# Mutations at the interface of an antibody Fv with a hydrogenase subunit

## The starting interface

The starting design is an antibody Fv that sits on a largely helical face of the archaeal methyl-viologen-reducing hydrogenase subunit delta. Every structure and effect reported here is computed rather than measured. Numbering is sequential along each chain.

Target sequence: MSWKPKIVAFFCKWCAGSAADLAGVSRLQYPSNIIPIIVPCTGRISARNIIEAFMNGADGVLIGGCHTPNDCHYLAGNFKAFKRVYLLKKLLKQVGIEPERLRIEWISATEAKKLVQVTNEFVKEIKKLGPLHRGE

Starting design: VH: QVQLVQSGAEVKKPGSSVKVSCKASGGTFGEVLTHWVRQAPGQGLEWMGEILPNYGMIDYNQRFKGRVTITADESTSTAYMELSSLRSEDTAVYYCARQSPESISEEDEIWGQGTLVTVSS VL: DIVMTQTPLSLSVTPGQPASISCRSSQSSDLFEHIALLHWYLQKPGQSPQLLIYEIKNRASGVPDRFSGSGSGTDFTLKISRVEAEDVGVYYCMQENVDEITFGQGTKLEIK

In silico complex, binder last:
């Protein structure tokens, strides 16, 4: 009952990170549960980074990247991120981590409302799943 | 209950091109990877490439040296594979395949019926 | 490039007897650097391939429990505890990683 979900969000600087900034100046608030980490490209987010986020107490991990081909500064990087998340979700299931705790979304720099919607939806999903790290 | 229906068999001359279609019925089309795999007569399976249609995200097996082009049309739920500069070695059955939506079952995988492409002079 | 090597390439089995097919990957999978999934497919005569075992050991829907998969690192095995006539076909192992999908050469299973 007193548990609050902790969500680590890897946002591309050029897209989802800019949308988060736009949400702030537009008085659109996304949940305080979201701990953003701004990266130059989501294609550089490794499986190690994601697993370490879970091991360090995250209940969920969100990756926010650019739409391709129109928005991405590193065109191949977002497809690589999608495939890495796809594969990792399968492997997480094998070790008892619900694949729904890992999510990737495409959020352009102008889509502050989509960022707020996605982050609120993801917090709700993680609340349904409960804590990943009960007790320890 | 997703089905993949492919276009019919084709006979082609060396140096020409072929475009095979793969229409998905039911389920989501654009949010799931569609793969193309071929099988020459009496041979094994060879991955050709993949597409995530919603975003036009495409990757190719490099051994085709840009001879393969994969596209999709979301409005018709159809993926396409075009192979150019055909050679007799390209005679094969061409398959499309995709994983069923996650919400139904993670163990479901759907393959098209295959399209025989024969390259002969 | 990932290479998947199957042995044997052909086997002939008396009905009711066990069968075992090996698959070796040129690259080991791990959760940090080289994530990959390993699957097994069966292609029955005249049919499209069908998923048999996914993610090393999990049976696909409708697959009898006489089929089992195991392995780790670079070495993987498909076992059939009691071969039946309907098991005839070509078995493929397959790996998928971020860069590519690679099939083994195939193992043709026949009934004696």
């Amino acid at each position: 009952m007193s548990w609050k979900p902790k969500i680590v969000a890897f946002f591309c600087k050029w897209c989802a990170g800019s949308a988060a900034d736009l949400a702030g100046v537009s008085r659109l608030q996304y949940p305080s549960n979201i701990i953003p980490i701004i990266v130059p490209c989501t294609g550089r987010i490794s499986a190690r980074n994601i697993i370490e986020a879970f091991m360090n107490g995250a209940d969920g991990v969100l990756i926010g990247g650019c739409h391709t081909p129109n928005d991405c500064h590193y065109l191949a990087g977002n497809f690589k991120a999608f495939k890495r998340v796809y594969l990792l979700k399968k492997l997480l299931k094998q070790v008892g981590i619900e694949p729904e705790r890992l999510r990737i979304e495409w959020i352009s720099a102008t889509e502050a409302k989509k960022l707020v919607q996605v982050t609120n939806e993801f917090v709700k999903e993680i609340k349904k799943l409960g804590p990943l790290h009960r007790g320890e | 209950q997703v089905q993949l229906v492919q276009s019919g068999a084709e006979v082609k001359k060396p140096g020409s091109s072929v475009k095979v279609s793969c229409k998905a019925s039911g389920g989501t089309f654009g949010e799931v990877l569609t793969h193309w795999v071929r099988q020459a007569p009496g041979q094994g399976l060879e991955w050709m490439g993949e597409i995530l249609p919603n975003y036009g995200m495409i990757d190719y097996n490099q051994r085709f040296k840009g001879r393969v082009t994969i596209t999709a049309d979301e409005s018709t739920s159809t993926a396409y594979m075009e192979l150019s500069s055909l050679r007799s070695e390209d005679t094969a059955v061409y398959y499309c395949a995709r994983q069923s939506p996650e919400s139904i079952s993670e163990e479901d995988e759907i393959w098209g019926q295959g399209t025989l492409v024969t390259v002969s002079s | 490039d990932i290479v998947m090597t199957q042995t044997p390439l052909s086997l002939s089995v008396t009905p009711g007897q066990p069968a075992s097919i090996s698959c070796r990957s040129s690259q080991s999978s791990d959760l940090f650097e080289h994530i990959a999934l390993l699957h097994w497919y069966l292609q029955k005569p005249g049919q499209s391939p069908q998923l048999l075992i996914y993610e090393i050991k999990n049976r696909a829907s409708g697959v009898p429990d006489r089929f089992s998969g195991s392995g780790s690192g670079t070495d993987f095995t498909l076992k059939i505890s009691r071969v039946e006539a309907e098991d005839v076909g070509v078995y493929y192992c397959m790996q998928e990683n971020v860069d590519e999908i690679t099939f083994g050469q195939g193992t043709k299973l026949e009934i004696k």

Heavy-chain L33, L52, Y55 and M57 cover an aromatic patch of target F79, F82 and W106. Light-chain CDR-L1 lies against an aliphatic patch that includes target I51, L87 and L91, while light-chain V98 rests on target K80, K83 and R84. Acidic residues from both chains form salt bridges with target R48, K80, K83 and K93.

## CDR-H2 and CDR-L1

Heavy-chain M57N + light-chain L31M + N97Y gives a greatly impaired binder in the prediction. In the starting design, heavy-chain M57 lies against target N78, F79 and W106, light-chain L31 touches target L91, and light-chain N97 grazes target L87. A short, polar asparagine may suit the aromatic patch poorly, but the variant cannot be placed reliably, so the cause is unresolved.

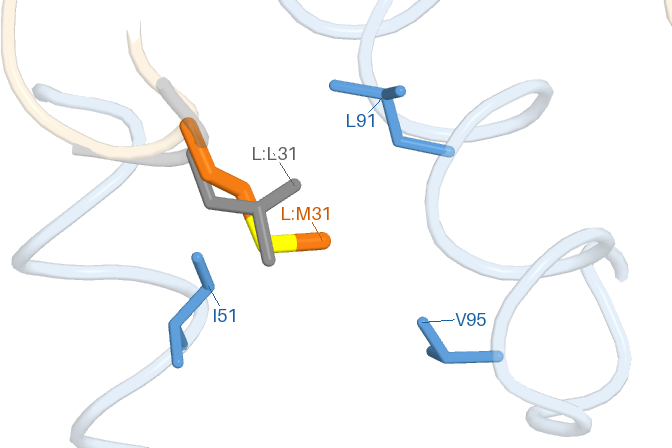
Light-chain L31M near target I51, L91 and V95, with the old side chain gray, the new one orange and target residues blue. Throughout, dashed lines are the polar contacts of just the one model drawn; a bond that most other predictions lack is treated as absent in the text.

Modelling heavy-chain M57L + light-chain F32Y + I35P suggests far poorer binding than the starting design. The mutations alter both patches at once, including the contacts of light-chain F32 with target R48 and I51 and of light-chain I35 with target A47, R84 and nearby leucines. No dependable pose emerges to show which change matters.

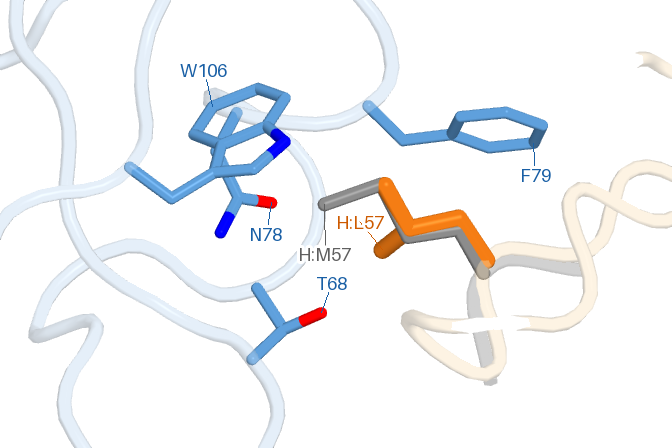
Heavy-chain M57L, with the variant laid onto the earlier pose beside target T68, N78, F79 and W106.

## CDR-H3 and the surrounding loops

With heavy-chain I104F + light-chain E96H, predicted binding moves upward, and this variant becomes the running best. Heavy-chain I104 has no consistent contact, whereas phenylalanine reaches target K89, K90, K93 and P99, where proline and the lysine stems offer nonpolar surface. Light-chain H96 keeps the contact with target L87 while removing a charge beside it. Either mutation could supply the gain.

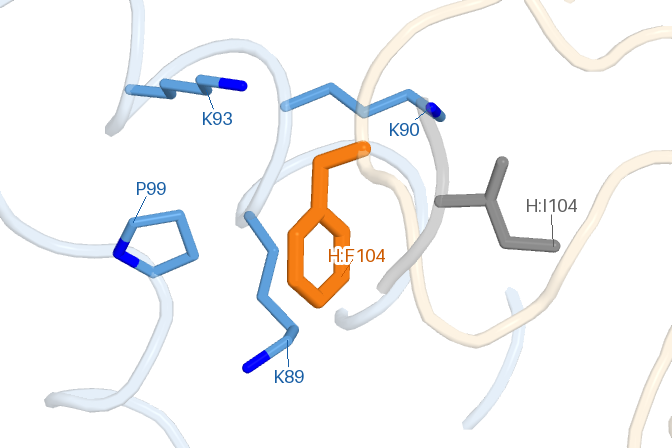
Heavy-chain I104F beside target K89, K90, K93 and P99, with the old binder laid onto the new pose.

Expected affinity worsens with heavy-chain Q99E + F104I + light-chain F32Y. The Fv adopts a different pose: heavy-chain position 99 trades its hydrogen bond to target Y86 for a salt bridge with target R84, heavy-chain I104 meets target Y74, and light-chain Y32 moves to target W106. This rearrangement obscures the individual effects.

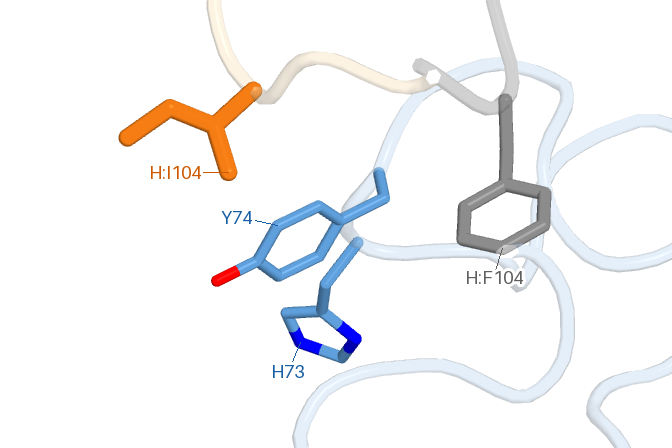
Heavy-chain F104I near target H73 and Y74, with the old binder laid onto the new pose.

The heavy-chain L33D + S103G + light-chain I35Q variant is predicted to bind far worse. It has no reliable pose, but the earlier contacts suggest a cost for putting polar groups on both hydrophobic patches. Aspartate replaces a leucine against target F79 and F82, and glutamine replaces an isoleucine among target L87, L88 and L91. Heavy-chain S103 only skims target K90, although glycine could loosen its loop.

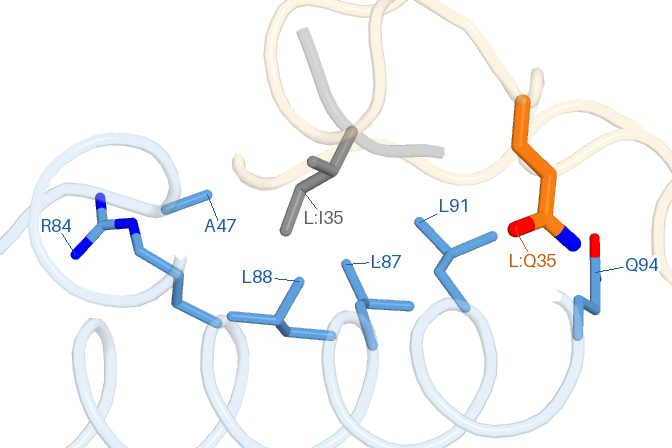
Light-chain I35Q, with the variant laid onto the earlier pose near target A47, R84, L87, L88 and L91.

For heavy-chain L33V + light-chain N97Y, the computed verdict is an impaired binder. The shorter valine loses target F79 and scarcely reaches target F82, while the tyrosine, like the asparagine before it, only brushes target L87. Light-chain I35 also loses target R84. Reduced packing may explain the decline, even though heavy-chain L52 picks up target F79.

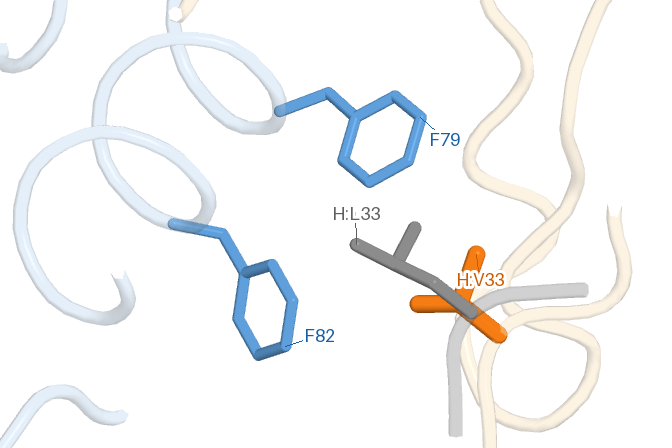
Heavy-chain L33V beside target F79 and F82.

Modelling heavy-chain I58P + Q99E + light-chain F32Y points to poorer binding. The pose changes again: heavy-chain position 58 loses its marginal contact with target F79, heavy-chain E99 lacks the hydrogen bond to target Y86, and light-chain Y32 lands on target F82. All three variants with light-chain F32Y lose the original pose, which casts suspicion on the added hydroxyl without isolating it.

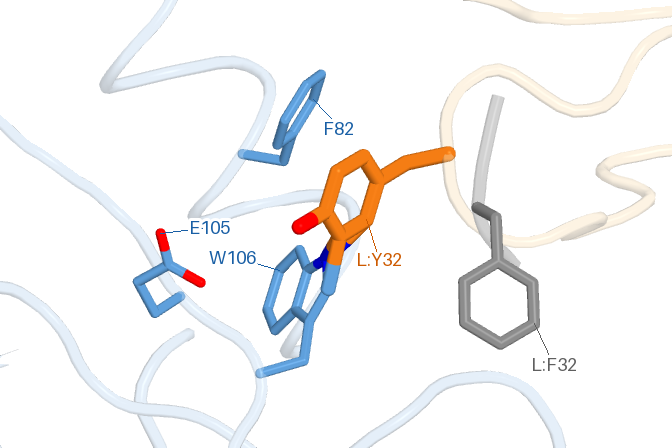
Light-chain F32Y near target F82, E105 and W106, with the old binder laid onto the new pose.

After heavy-chain F104Y + light-chain L31I, predicted binding moves neither up nor down, and the running best stands. The tyrosine keeps target K89 and P99 and makes a backbone hydrogen bond with target K93, but gives up packing on target K90. Light-chain I31 adds target I51 and L88, while contacts with target N78 and R84 are lost elsewhere. These changes may offset one another.

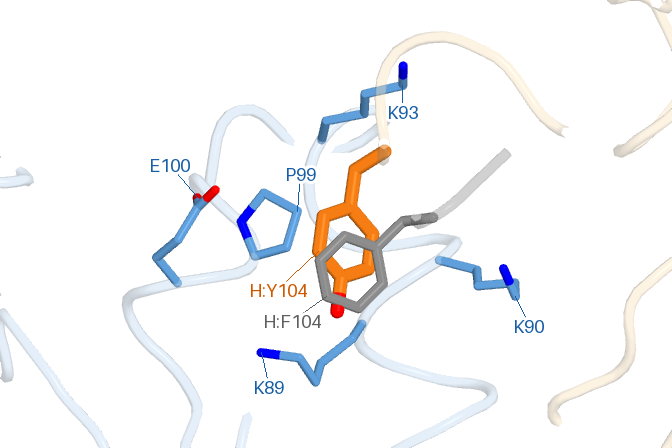
Heavy-chain F104Y beside target K89, K90, K93, P99 and E100.

Expected affinity is roughly maintained with heavy-chain Y55L + F104I + light-chain I35V, which is not carried forward. Heavy-chain L55 keeps target W106 but loses target H67, heavy-chain I104 only grazes target K90, and light-chain V35 retains just target L87. The thinner contacts do not explain the result, which suggests that none of the replaced side chains is indispensable.

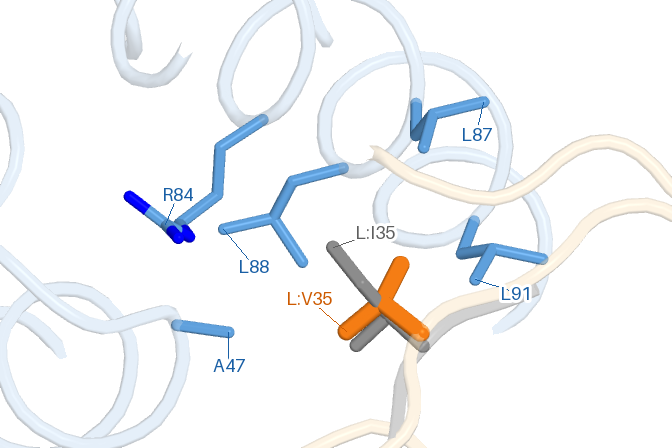
Light-chain I35V near target A47, R84, L87, L88 and L91.

The heavy-chain G30S + Q99E + P101V variant is predicted to bind better and becomes the running best. Heavy-chain V101 settles against target F82 and Y86, where proline makes no stable contact, although heavy-chain L33 loses target F79 and F82. Heavy-chain E99 keeps the hydrogen bond to target Y86 and adds packing there, and heavy-chain position 30 stays off the target. Better coverage of target Y86 is a plausible cause. Evidently heavy-chain Q99E does not always displace the Fv.

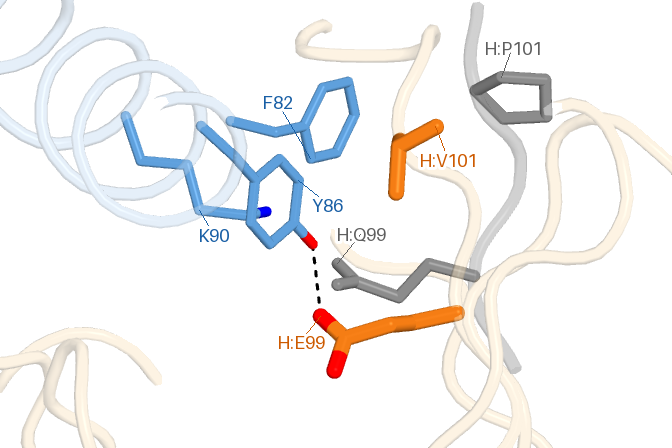
Heavy-chain Q99E + P101V beside target F82, Y86 and K90.

## The light-chain loops and heavy-chain contacts

The prediction for heavy-chain Y55F + light-chain V98L is a greatly impaired binder. Heavy-chain F55 stays on target W106 but lacks the backbone hydrogen bond with target T68. Light-chain L98 lies against target R84 and L87, giving up valine's contacts with target K80 and K83, including a backbone hydrogen bond to the latter. The pose shifts and heavy-chain contacts with target F79 and F82 are lost, perhaps because leucine is too long for this site.

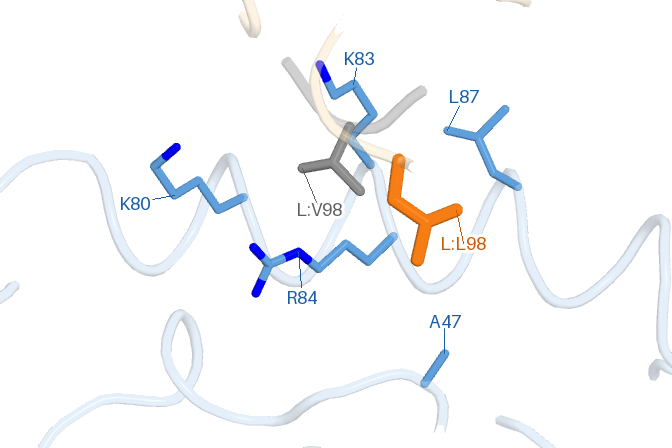
Light-chain V98L near target A47, K80, K83, R84 and L87.

Modelling heavy-chain Y55T + light-chain L31D + L37I suggests poorer binding. Heavy-chain T55 hardly reaches target T68 and W106, and both mutated light-chain positions lose target L91. Light-chain F32 also loses its packing and backbone hydrogen bond with target R48. CDR-L1 appears to loosen, plausibly because aspartate is a poor partner for the aliphatic patch.

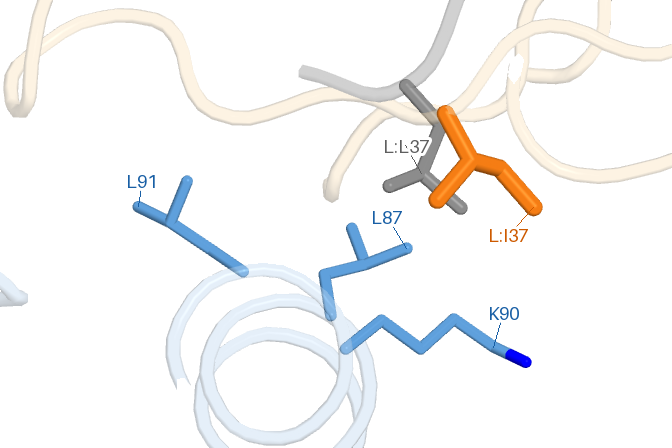
Light-chain L37I beside target L87, K90 and L91.

Relative to the running best, predicted binding falls sharply after heavy-chain E99W + light-chain I35N + A36Y. Tryptophan forfeits the hydrogen bond and packing with target Y86. Light-chain N35 keeps target L91 but loses target A47, R84 and L88, and light-chain Y36, like alanine, only brushes target L91. Both larger side chains thus add bulk without new contact, and the cost may come from either chain.

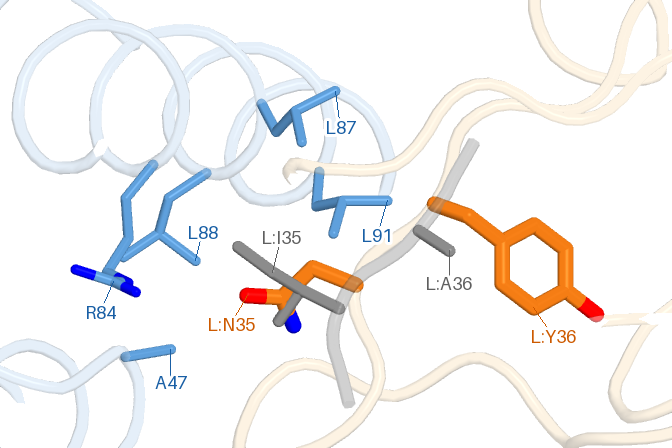
Light-chain I35N + A36Y near target A47, R84, L87, L88 and L91.

Expected affinity stays about level with heavy-chain Y55R + F104I + light-chain L37V, leaving the running best in place. Heavy-chain R55 still lies on target W106, and light-chain V37 keeps target L87 and K90 while losing target L91. Heavy-chain I104 reproduces phenylalanine's contacts with target Y86, K89, K90, K93 and P99, so a ring seems unnecessary in this setting.

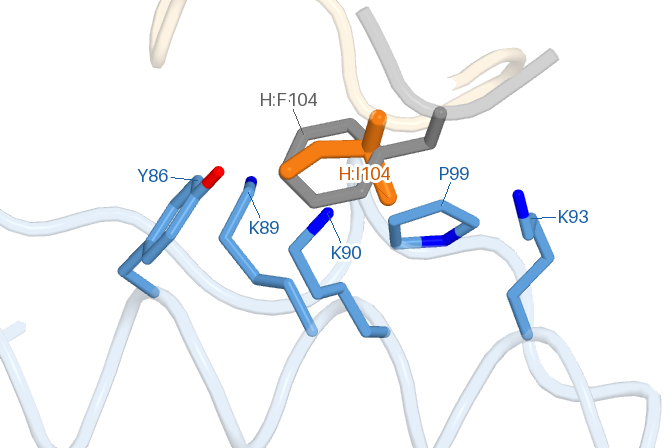
Heavy-chain F104I beside target Y86, K89, K90, K93 and P99.

The heavy-chain M57F + S105Y + light-chain I35P variant is predicted to bind better and is kept. Heavy-chain F57 retains the aromatic patch and exchanges target T68 for target P69 and N78. Where serine only skims target K93, heavy-chain Y105 lies along target K93, P99 and E100 and hydrogen-bonds to the glutamate. Heavy-chain E99 gains a salt bridge with target K90, while heavy-chain V101 loses its packing. Light-chain P35 keeps only target A47, so the new rings are the likelier source of the gain, though neither is tested alone.

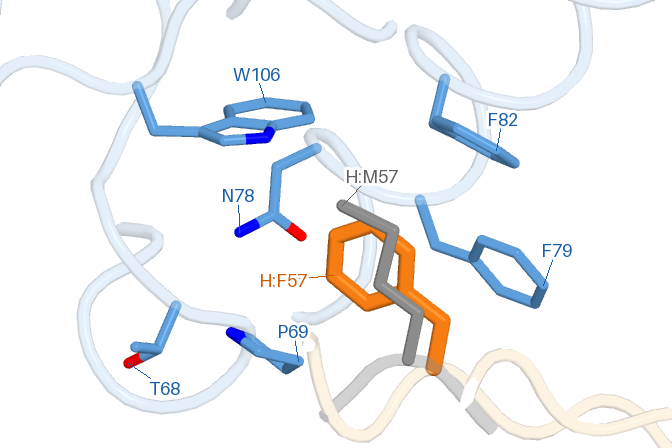
Heavy-chain M57F near target T68, P69, N78, F79, F82 and W106.

## The whole interface

The best design overall carries heavy-chain G30S + M57F + Q99E + P101V + I104F + S105Y and light-chain I35P + E96H. Its interface is confidently modelled, and its predicted binding is far better than that of the starting design.

Final design: VH: QVQLVQSGAEVKKPGSSVKVSCKASGGTFSEVLTHWVRQAPGQGLEWMGEILPNYGFIDYNQRFKGRVTITADESTSTAYMELSSLRSEDTAVYYCARESVESFYEEDEIWGQGTLVTVSS VL: DIVMTQTPLSLSVTPGQPASISCRSSQSSDLFEHPALLHWYLQKPGQSPQLLIYEIKNRASGVPDRFSGSGSGTDFTLKISRVEAEDVGVYYCMQHNVDEITFGQGTKLEIK

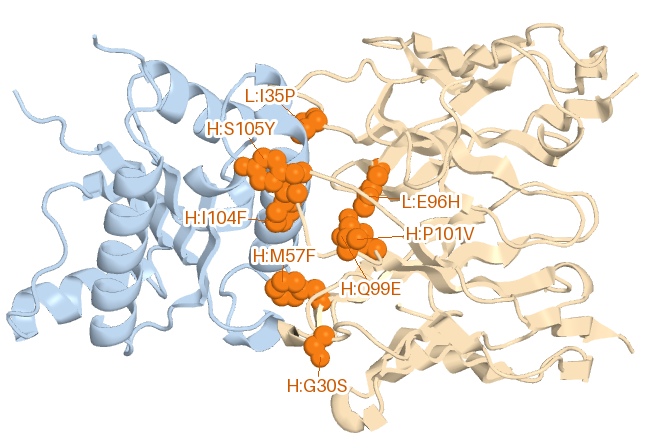
The final complex, with the target pale blue, the binder pale orange and side chains that differ from the start as orange spheres.

The predictions favor nonpolar coverage of both target patches, supported by acidic residues. In the heavy chain, L52, Y55 and F57 cover the aromatic patch, L33 and E99 meet target Y86, and F104 and Y105 extend the interface toward target P99 and E100. In the light chain, L31, F32, L37 and H96 cover the aliphatic patch, and the compact V98 fits against target K80 and K83. Heavy-chain E50, E99 and E107 and light-chain E33, E55 and D99 pair with the target's lysines and R48.

Heavy-chain position 104 appears to accept phenylalanine, tyrosine or isoleucine, heavy-chain position 55 leucine or arginine, and light-chain position 35 valine or, in some combinations, proline. The predictions disfavor variants with polar residues at light-chain positions 31 and 35 or heavy-chain position 57, a smaller or charged residue at heavy-chain position 33, heavy-chain E99W, or light-chain F32Y, N97Y or V98L. Because every variant combines mutations, each of these preferences is an inference.